**Biochemist:** A lone cysteine sits in a short strand at this site, between two leucines. The target is a disease resistance protein from Pentapetalae, possibly just one domain of it.

Target sequence: MATLEKLPNLSILCLYDQPFIGRKMVCTPKGFPQLKSLILSNLYSLEEWCVGKEAMPSLCKLVIIKCFNLEMVPDGLRFITTLQELQIVDMPKSFEERIQVVNEEAGEDVFKVQHVPSIIIKTF

Starting 87-residue minibinder: NNNIKNGYDLRLILPLSEEDTKRFVEMMREKSGGVIKIYEIEVEKLGPKLSKILVVFKDLEKMLEIILEIFIELNVQDPIIILRRIN

Structure prediction before any mutation:
Amino acid sequence: MATLEKLPNLSILCLYDQPFIGRKMVCTPKGFPQLKSLILSNLYSLEEWCVGKEAMPSLCKLVIIKCFNLEMVPDGLRFITTLQELQIVDMPKSFEERIQVVNEEAGEDVFKVQHVPSIIIKTF
Amino acid sequence: NNNIKNGYDLRLILPLSEEDTKRFVEMMREKSGGVIKIYEIEVEKLGPKLSKILVVFKDLEKMLEIILEIFIELNVQDPIIILRRIN
């Protein structure tokens, strides 16, 4: 992670099938300066994702697929005002409910993603 | 047989001509020599200035350091990196 976030021109990053073994993933402040799209798929060990201040300042698209132990979207996502699309695919129901409004009650994480114009939740 | 345990499959989609792609692969082999073992390199031309490089290896941090150096030296623009672990 630390080496990847320093790449000055990296525009699209896809992480599949546990490239990093750990419960916590950290995007440090100002990391991934040019990143436009991030796909996280099948990160089975991941429990906590932290996004530092001003990390991913150009991020437009975020896709999270089958990260079964990830408890919630990171707080730092609320500051990524460039984000246009968030896709949540085959994630636990508890994760999904945190970012949804059900019976006019907002989940605990809605404030982190309410700025995102397109939120797509799929289950296959 | 490239079925290595606890290795990595790194795919780079780079906006490089065929000649610059060959240079990229040459630099990757030069920088990895004696430092890490590369189990496989495949190159696929996707267009006149678009190439896909697949590399299979075990030492993730060393390979990423090598890739970073080459991206800087060749001023690679808008790379796409796809990284997965081979179980």

How do they fit together?

**Structural biologist:** All structures and binding outcomes here are computed, not measured. Binder strand 4 pairs with the target strand around C14, while binder helix 2 rests against target T3, L4, L7 and F20.

**Biochemist:** Judge the binder edit Q77A: does binding drop?

**Structural biologist:** Yes, it is predicted to drop, so the starting design stays. Both glutamine and alanine only graze target N9 from this loop position, leaving the loss unexplained.

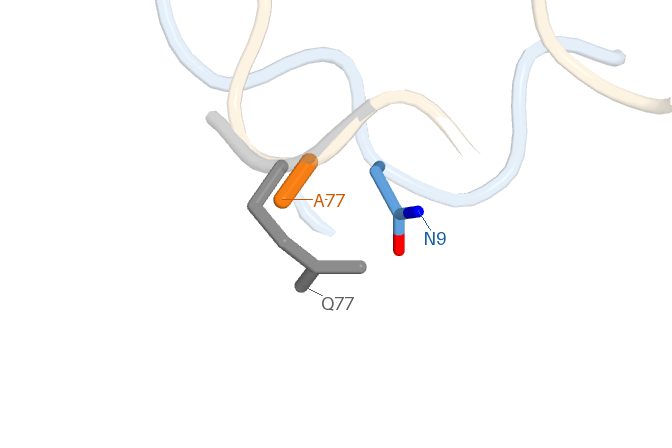
Q77A near target N9, with the old side chain gray, the new one orange and the target blue. Here and below, any dashes link polar atoms that lie close in one sampled model; the text counts only contacts that most of the models share.

**Biochemist:** Characterise the outcome of L68R.

**Structural biologist:** Greatly improved predicted binding, making this the best design so far. On helix 2, arginine lies against target L7 as leucine does, and binder F71 gains contact with target P8. Arginine's long stem may preserve the packing while its charged tip suits the surrounding water.

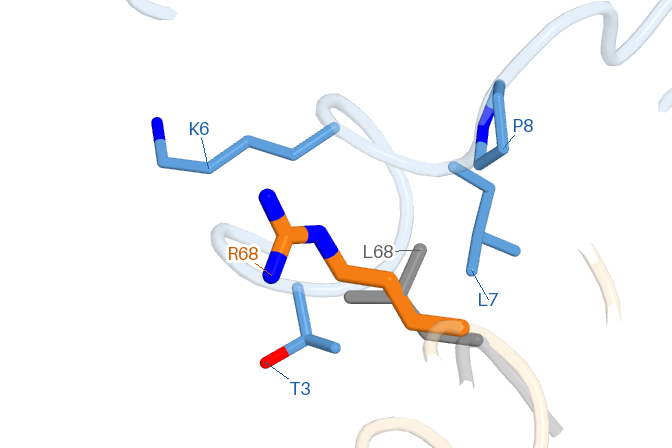
L68R with target T3, K6, L7 and P8.

**Biochemist:** Would adding L83I give me a better binder?

**Structural biologist:** No, a worse one is predicted. This strand 4 residue keeps its backbone hydrogen bonds to target C14 and Y16, still contacts L15 and P19, and now reaches L4. Despite that addition, isoleucine's branch near the backbone may fit less comfortably.

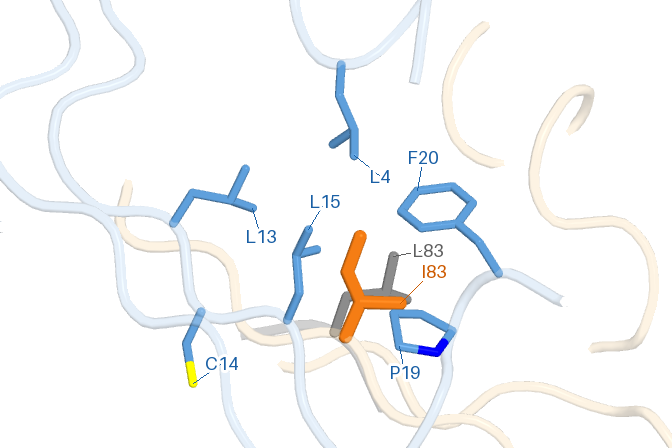
L83I with target L4, L15 and P19.

**Biochemist:** Is L83Y an improvement or a regression?

**Structural biologist:** A large predicted regression. Leucine nestles against target L15 and P19, but the tyrosine variant cannot be placed reliably. Its ring may be too bulky, though there are no dependable contacts to confirm that.

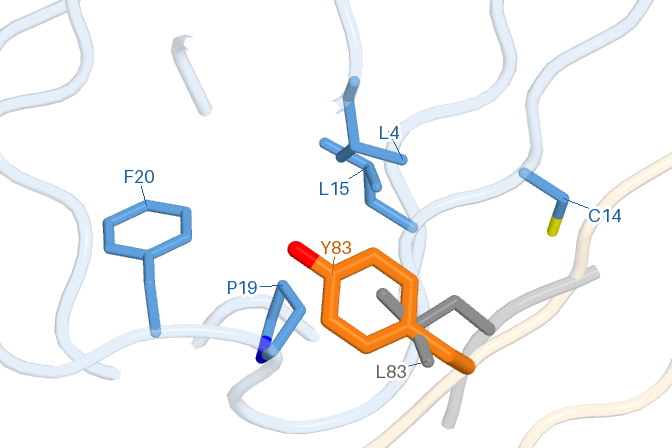
L83Y with target L4, L15, P19 and F20.

**Biochemist:** What happens to binding with R68Y?

**Structural biologist:** It is expected to go down, so R68 stays. Tyrosine keeps target L7 and adds K6, while the contact with target P8 passes from binder F71 to I72. Since arginine also outdoes leucine, flexibility and charge may suit this spot better than hydrophobic bulk.

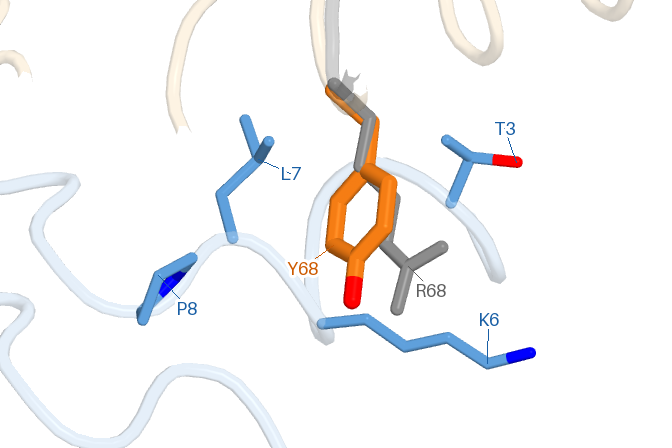
R68Y with target K6, L7 and P8.

**Biochemist:** Is V76A predicted to be the better binder?

**Structural biologist:** No, predicted worse. The loop's backbone hydrogen bond to target N9 survives, while binder R84 loses its salt bridge to target D17. Whether that distant change causes the decline is unclear.

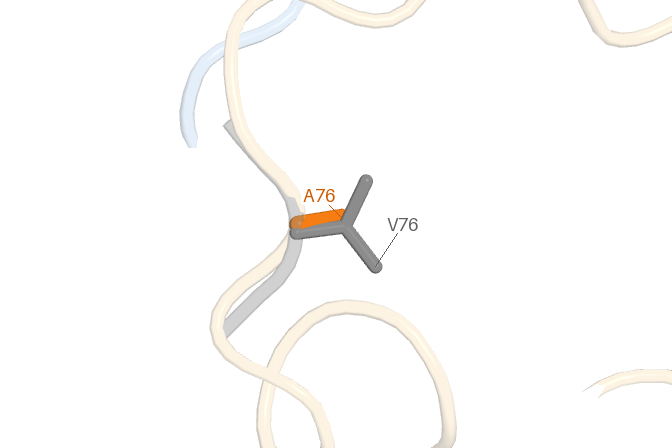
V76A, with no target residue close enough to be drawn.

**Biochemist:** Judge E61R: does binding drop?

**Structural biologist:** Yes, modelled binding drops. Glutamate on helix 2 hydrogen-bonds to target T3, whereas arginine hardly meets it. A carboxylate can accept a bond from threonine's hydroxyl, which arginine's side chain cannot do.

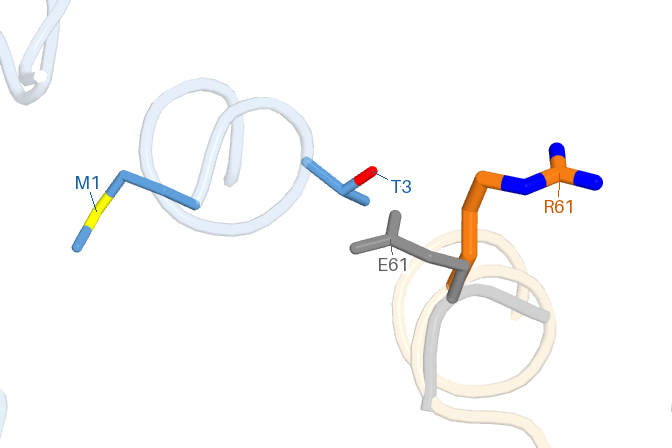
E61R with target M1 and T3.

**Biochemist:** How would you characterise E61L?

**Structural biologist:** Impaired binding, by prediction. Leucine also gives up the hydrogen bond and merely brushes target T3. With both a positive and a nonpolar replacement falling short, that bond looks worth keeping.

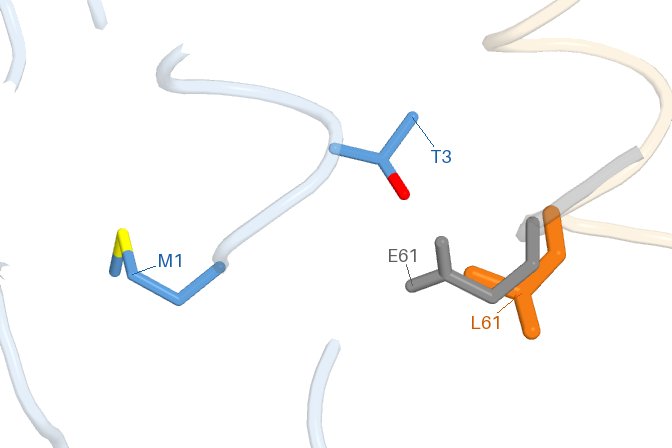
E61L with target M1 and T3.

**Biochemist:** Would ordering R85K get me a better binder?

**Structural biologist:** No, an equivalent one is predicted, so R85 stays. Arginine on strand 4 leans on target Q18, while lysine only skims Y16 through P19. Binder R84 gains packing against target D17, which may compensate.

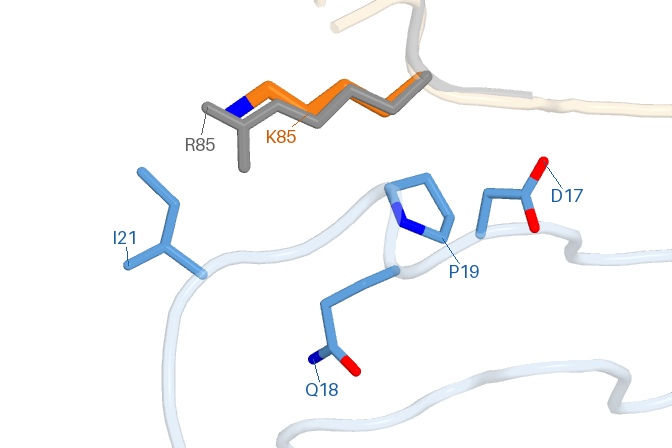
R85K with target D17, Q18 and P19.

**Biochemist:** Is F71W an improvement or a regression over the best design so far?

**Structural biologist:** A large regression in computed binding. Tryptophan on helix 2 retains target L7 and P8 and adds L10, and binder I81 reaches target L4. The larger ring may strain a snug fit, so extra contacts need not help.

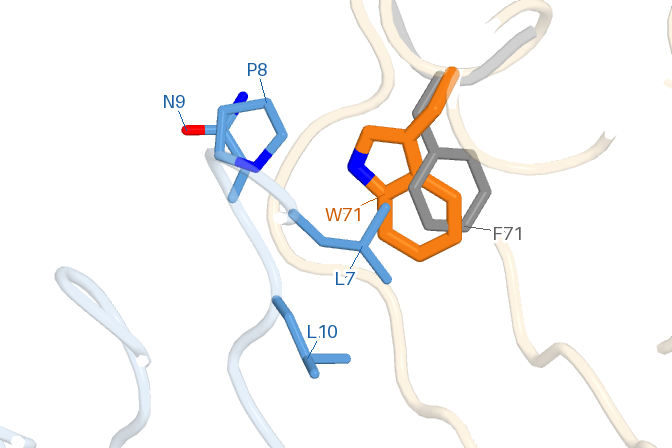
F71W with target L7, P8 and L10.

**Biochemist:** What happens with I80L?

**Structural biologist:** Predicted binding stays put, and the edit is not kept. Either side chain on strand 4 rests against target I12, suggesting that the exact branching matters little here.

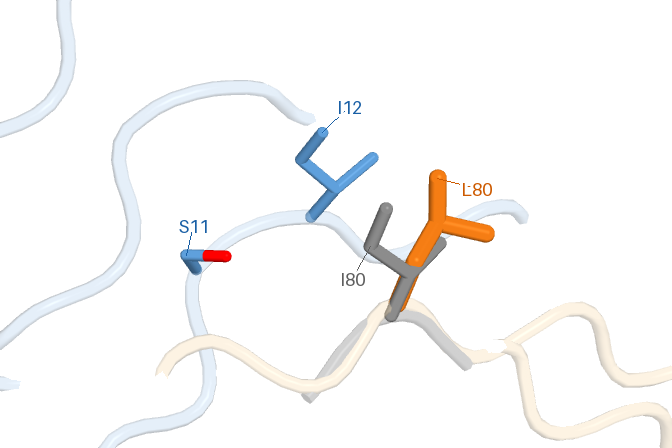
I80L with target S11 and I12.

**Biochemist:** Is L64N predicted to bind better?

**Structural biologist:** No, predicted far worse. Leucine on helix 2 covers target T3 and L4. Asparagine still contacts T3 and hydrogen-bonds to it, but loses L4, and binder E61 loses its own bond to T3. The new polar contact probably cannot repay those losses.

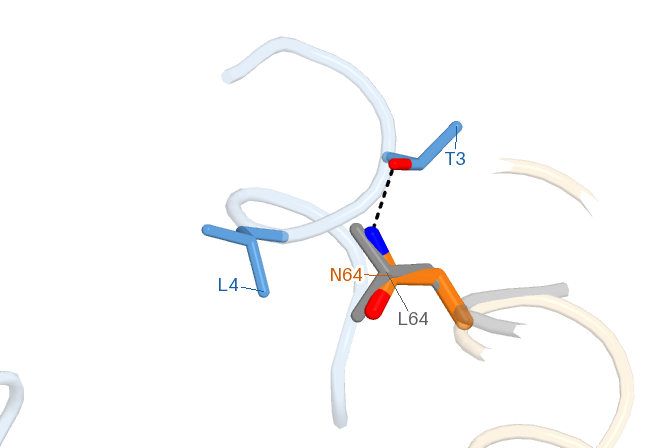
L64N with target T3 and L4.

**Biochemist:** Judge I82F: does binding drop?

**Structural biologist:** No, it is predicted to climb, and F82 joins R68 in the best design so far. Both residues sit against target C14 from strand 4, and an aromatic face may suit the sulfur better. The gain comes despite binder R84 losing its salt bridge to target D17.

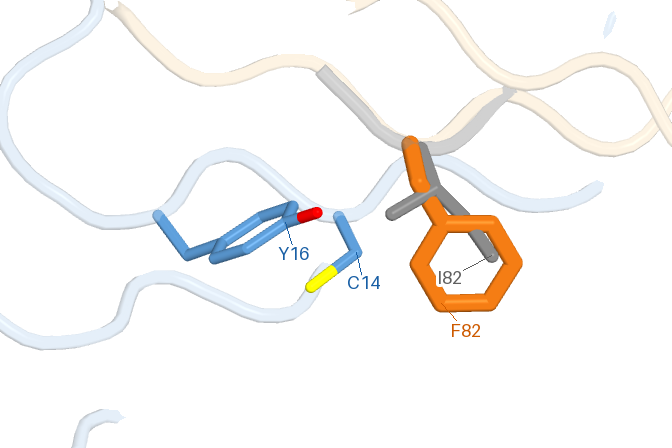
I82F with target C14 and Y16.

**Biochemist:** Characterise the outcome of R85T.

**Structural biologist:** Impaired predicted binding. Arginine here lies along target Q18 and I21, and threonine trades that packing for hydrogen bonds to the backbone of Q18 and P19. Given that lysine is tolerated, length or positive charge may be what counts.

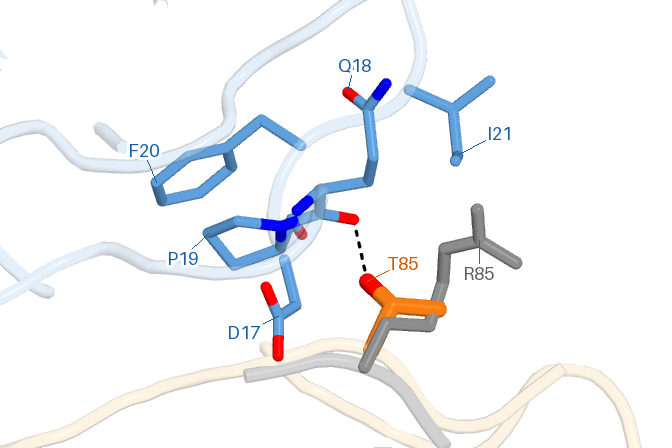
R85T with target Q18, P19 and I21.

**Biochemist:** Would L83Q give me a better binder than I have now?

**Structural biologist:** No, a much worse one is expected. Glutamine preserves the strand pairing and the contacts with target L15 and P19, adding a hydrogen bond to P19's backbone. Binder R85 gains contacts with target Q18 and P19, but binder L60 loses target F20. Burying an amide is probably costly, and all the replacements at 83 point to a need for leucine's shape and nonpolar character.

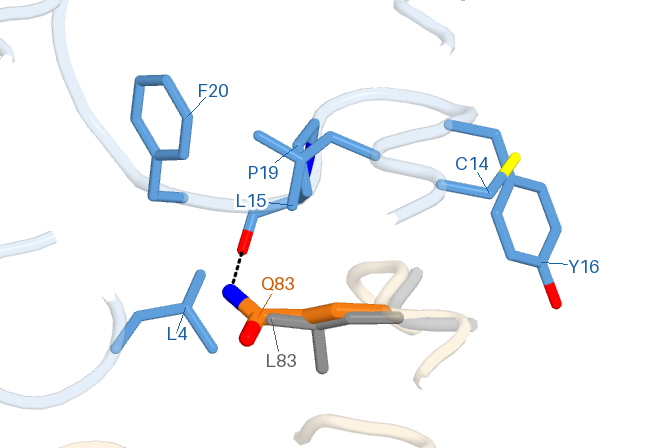
L83Q with target L15, P19 and F20.

**Biochemist:** Is I80S an improvement or a regression?

**Structural biologist:** A predicted improvement, so S80 is carried forward. Serine still touches target I12, while binder D78 and P79 each lose a backbone hydrogen bond to target S11. These contacts don't explain the gain, though a small polar group might suit a partly exposed position better than isoleucine or leucine.

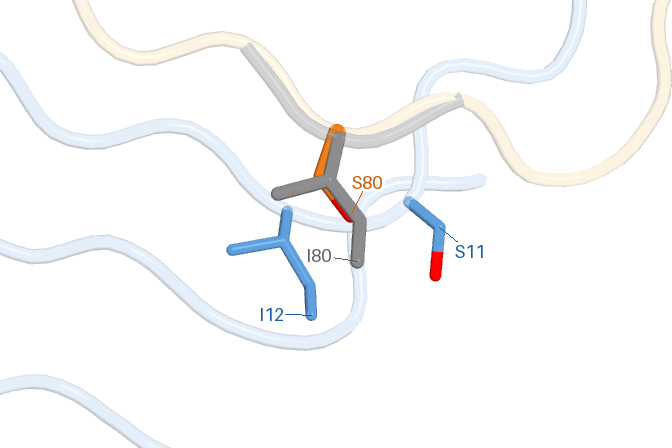
I80S with target S11 and I12.

**Biochemist:** What happens to binding with N75D?

**Structural biologist:** It is expected to hold steady, so N75 stays. Both loop residues make only glancing contact with target N9, which may be why the added charge matters little.

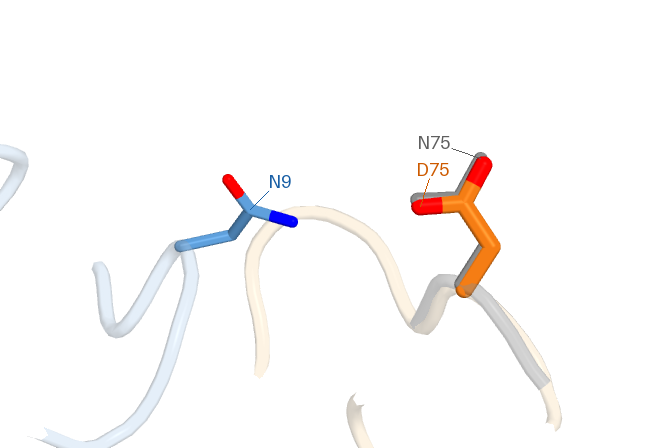
N75D with target N9.

**Biochemist:** Which design comes out best overall?

**Structural biologist:** L68R+I80S+F82 in place of I82, that is, L68R+I80S+I82F. It is predicted to bind far better than the start, with a confidently modelled interface.

Final sequence: NNNIKNGYDLRLILPLSEEDTKRFVEMMREKSGGVIKIYEIEVEKLGPKLSKILVVFKDLEKMLEIIREIFIELNVQDPSIFLRRIN

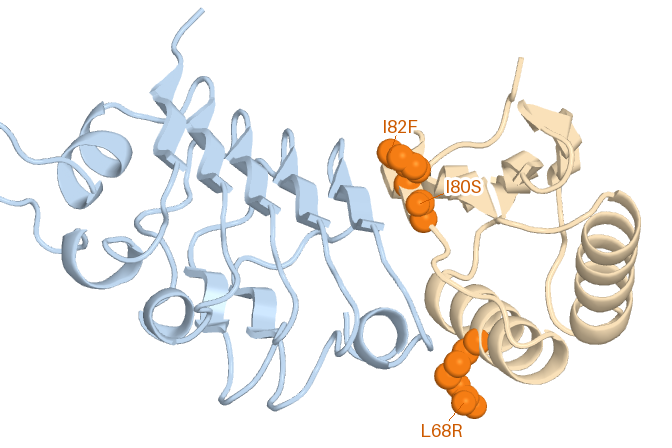
The final complex, with the target pale blue, the binder pale orange and the side chains changed by L68R+I80S+I82F as orange spheres.

**Biochemist:** What does this target want from a binder?

**Structural biologist:** The predictions favor a paired strand backed by a closely fitting helix. Binder P79, I81, L83 and R85 make backbone bonds along the target from S11 to D17. On that strand, the favored side chains are leucine at 83 against target L15 and P19, an aromatic ring at 82 over target C14, a small polar residue at 80, and a long positive one at 85.

On the helix, they favor E61 as a hydrogen-bond partner for target T3, hydrophobic L64 against target T3 and L4, arginine at 68 beside target L7, and phenylalanine at 71 against target L7 and P8. They disfavor larger rings at binder positions 71 and 83, amides at 64 and 83, isoleucine at 83, threonine at 85, and trimming loop residues 76 or 77 to alanine.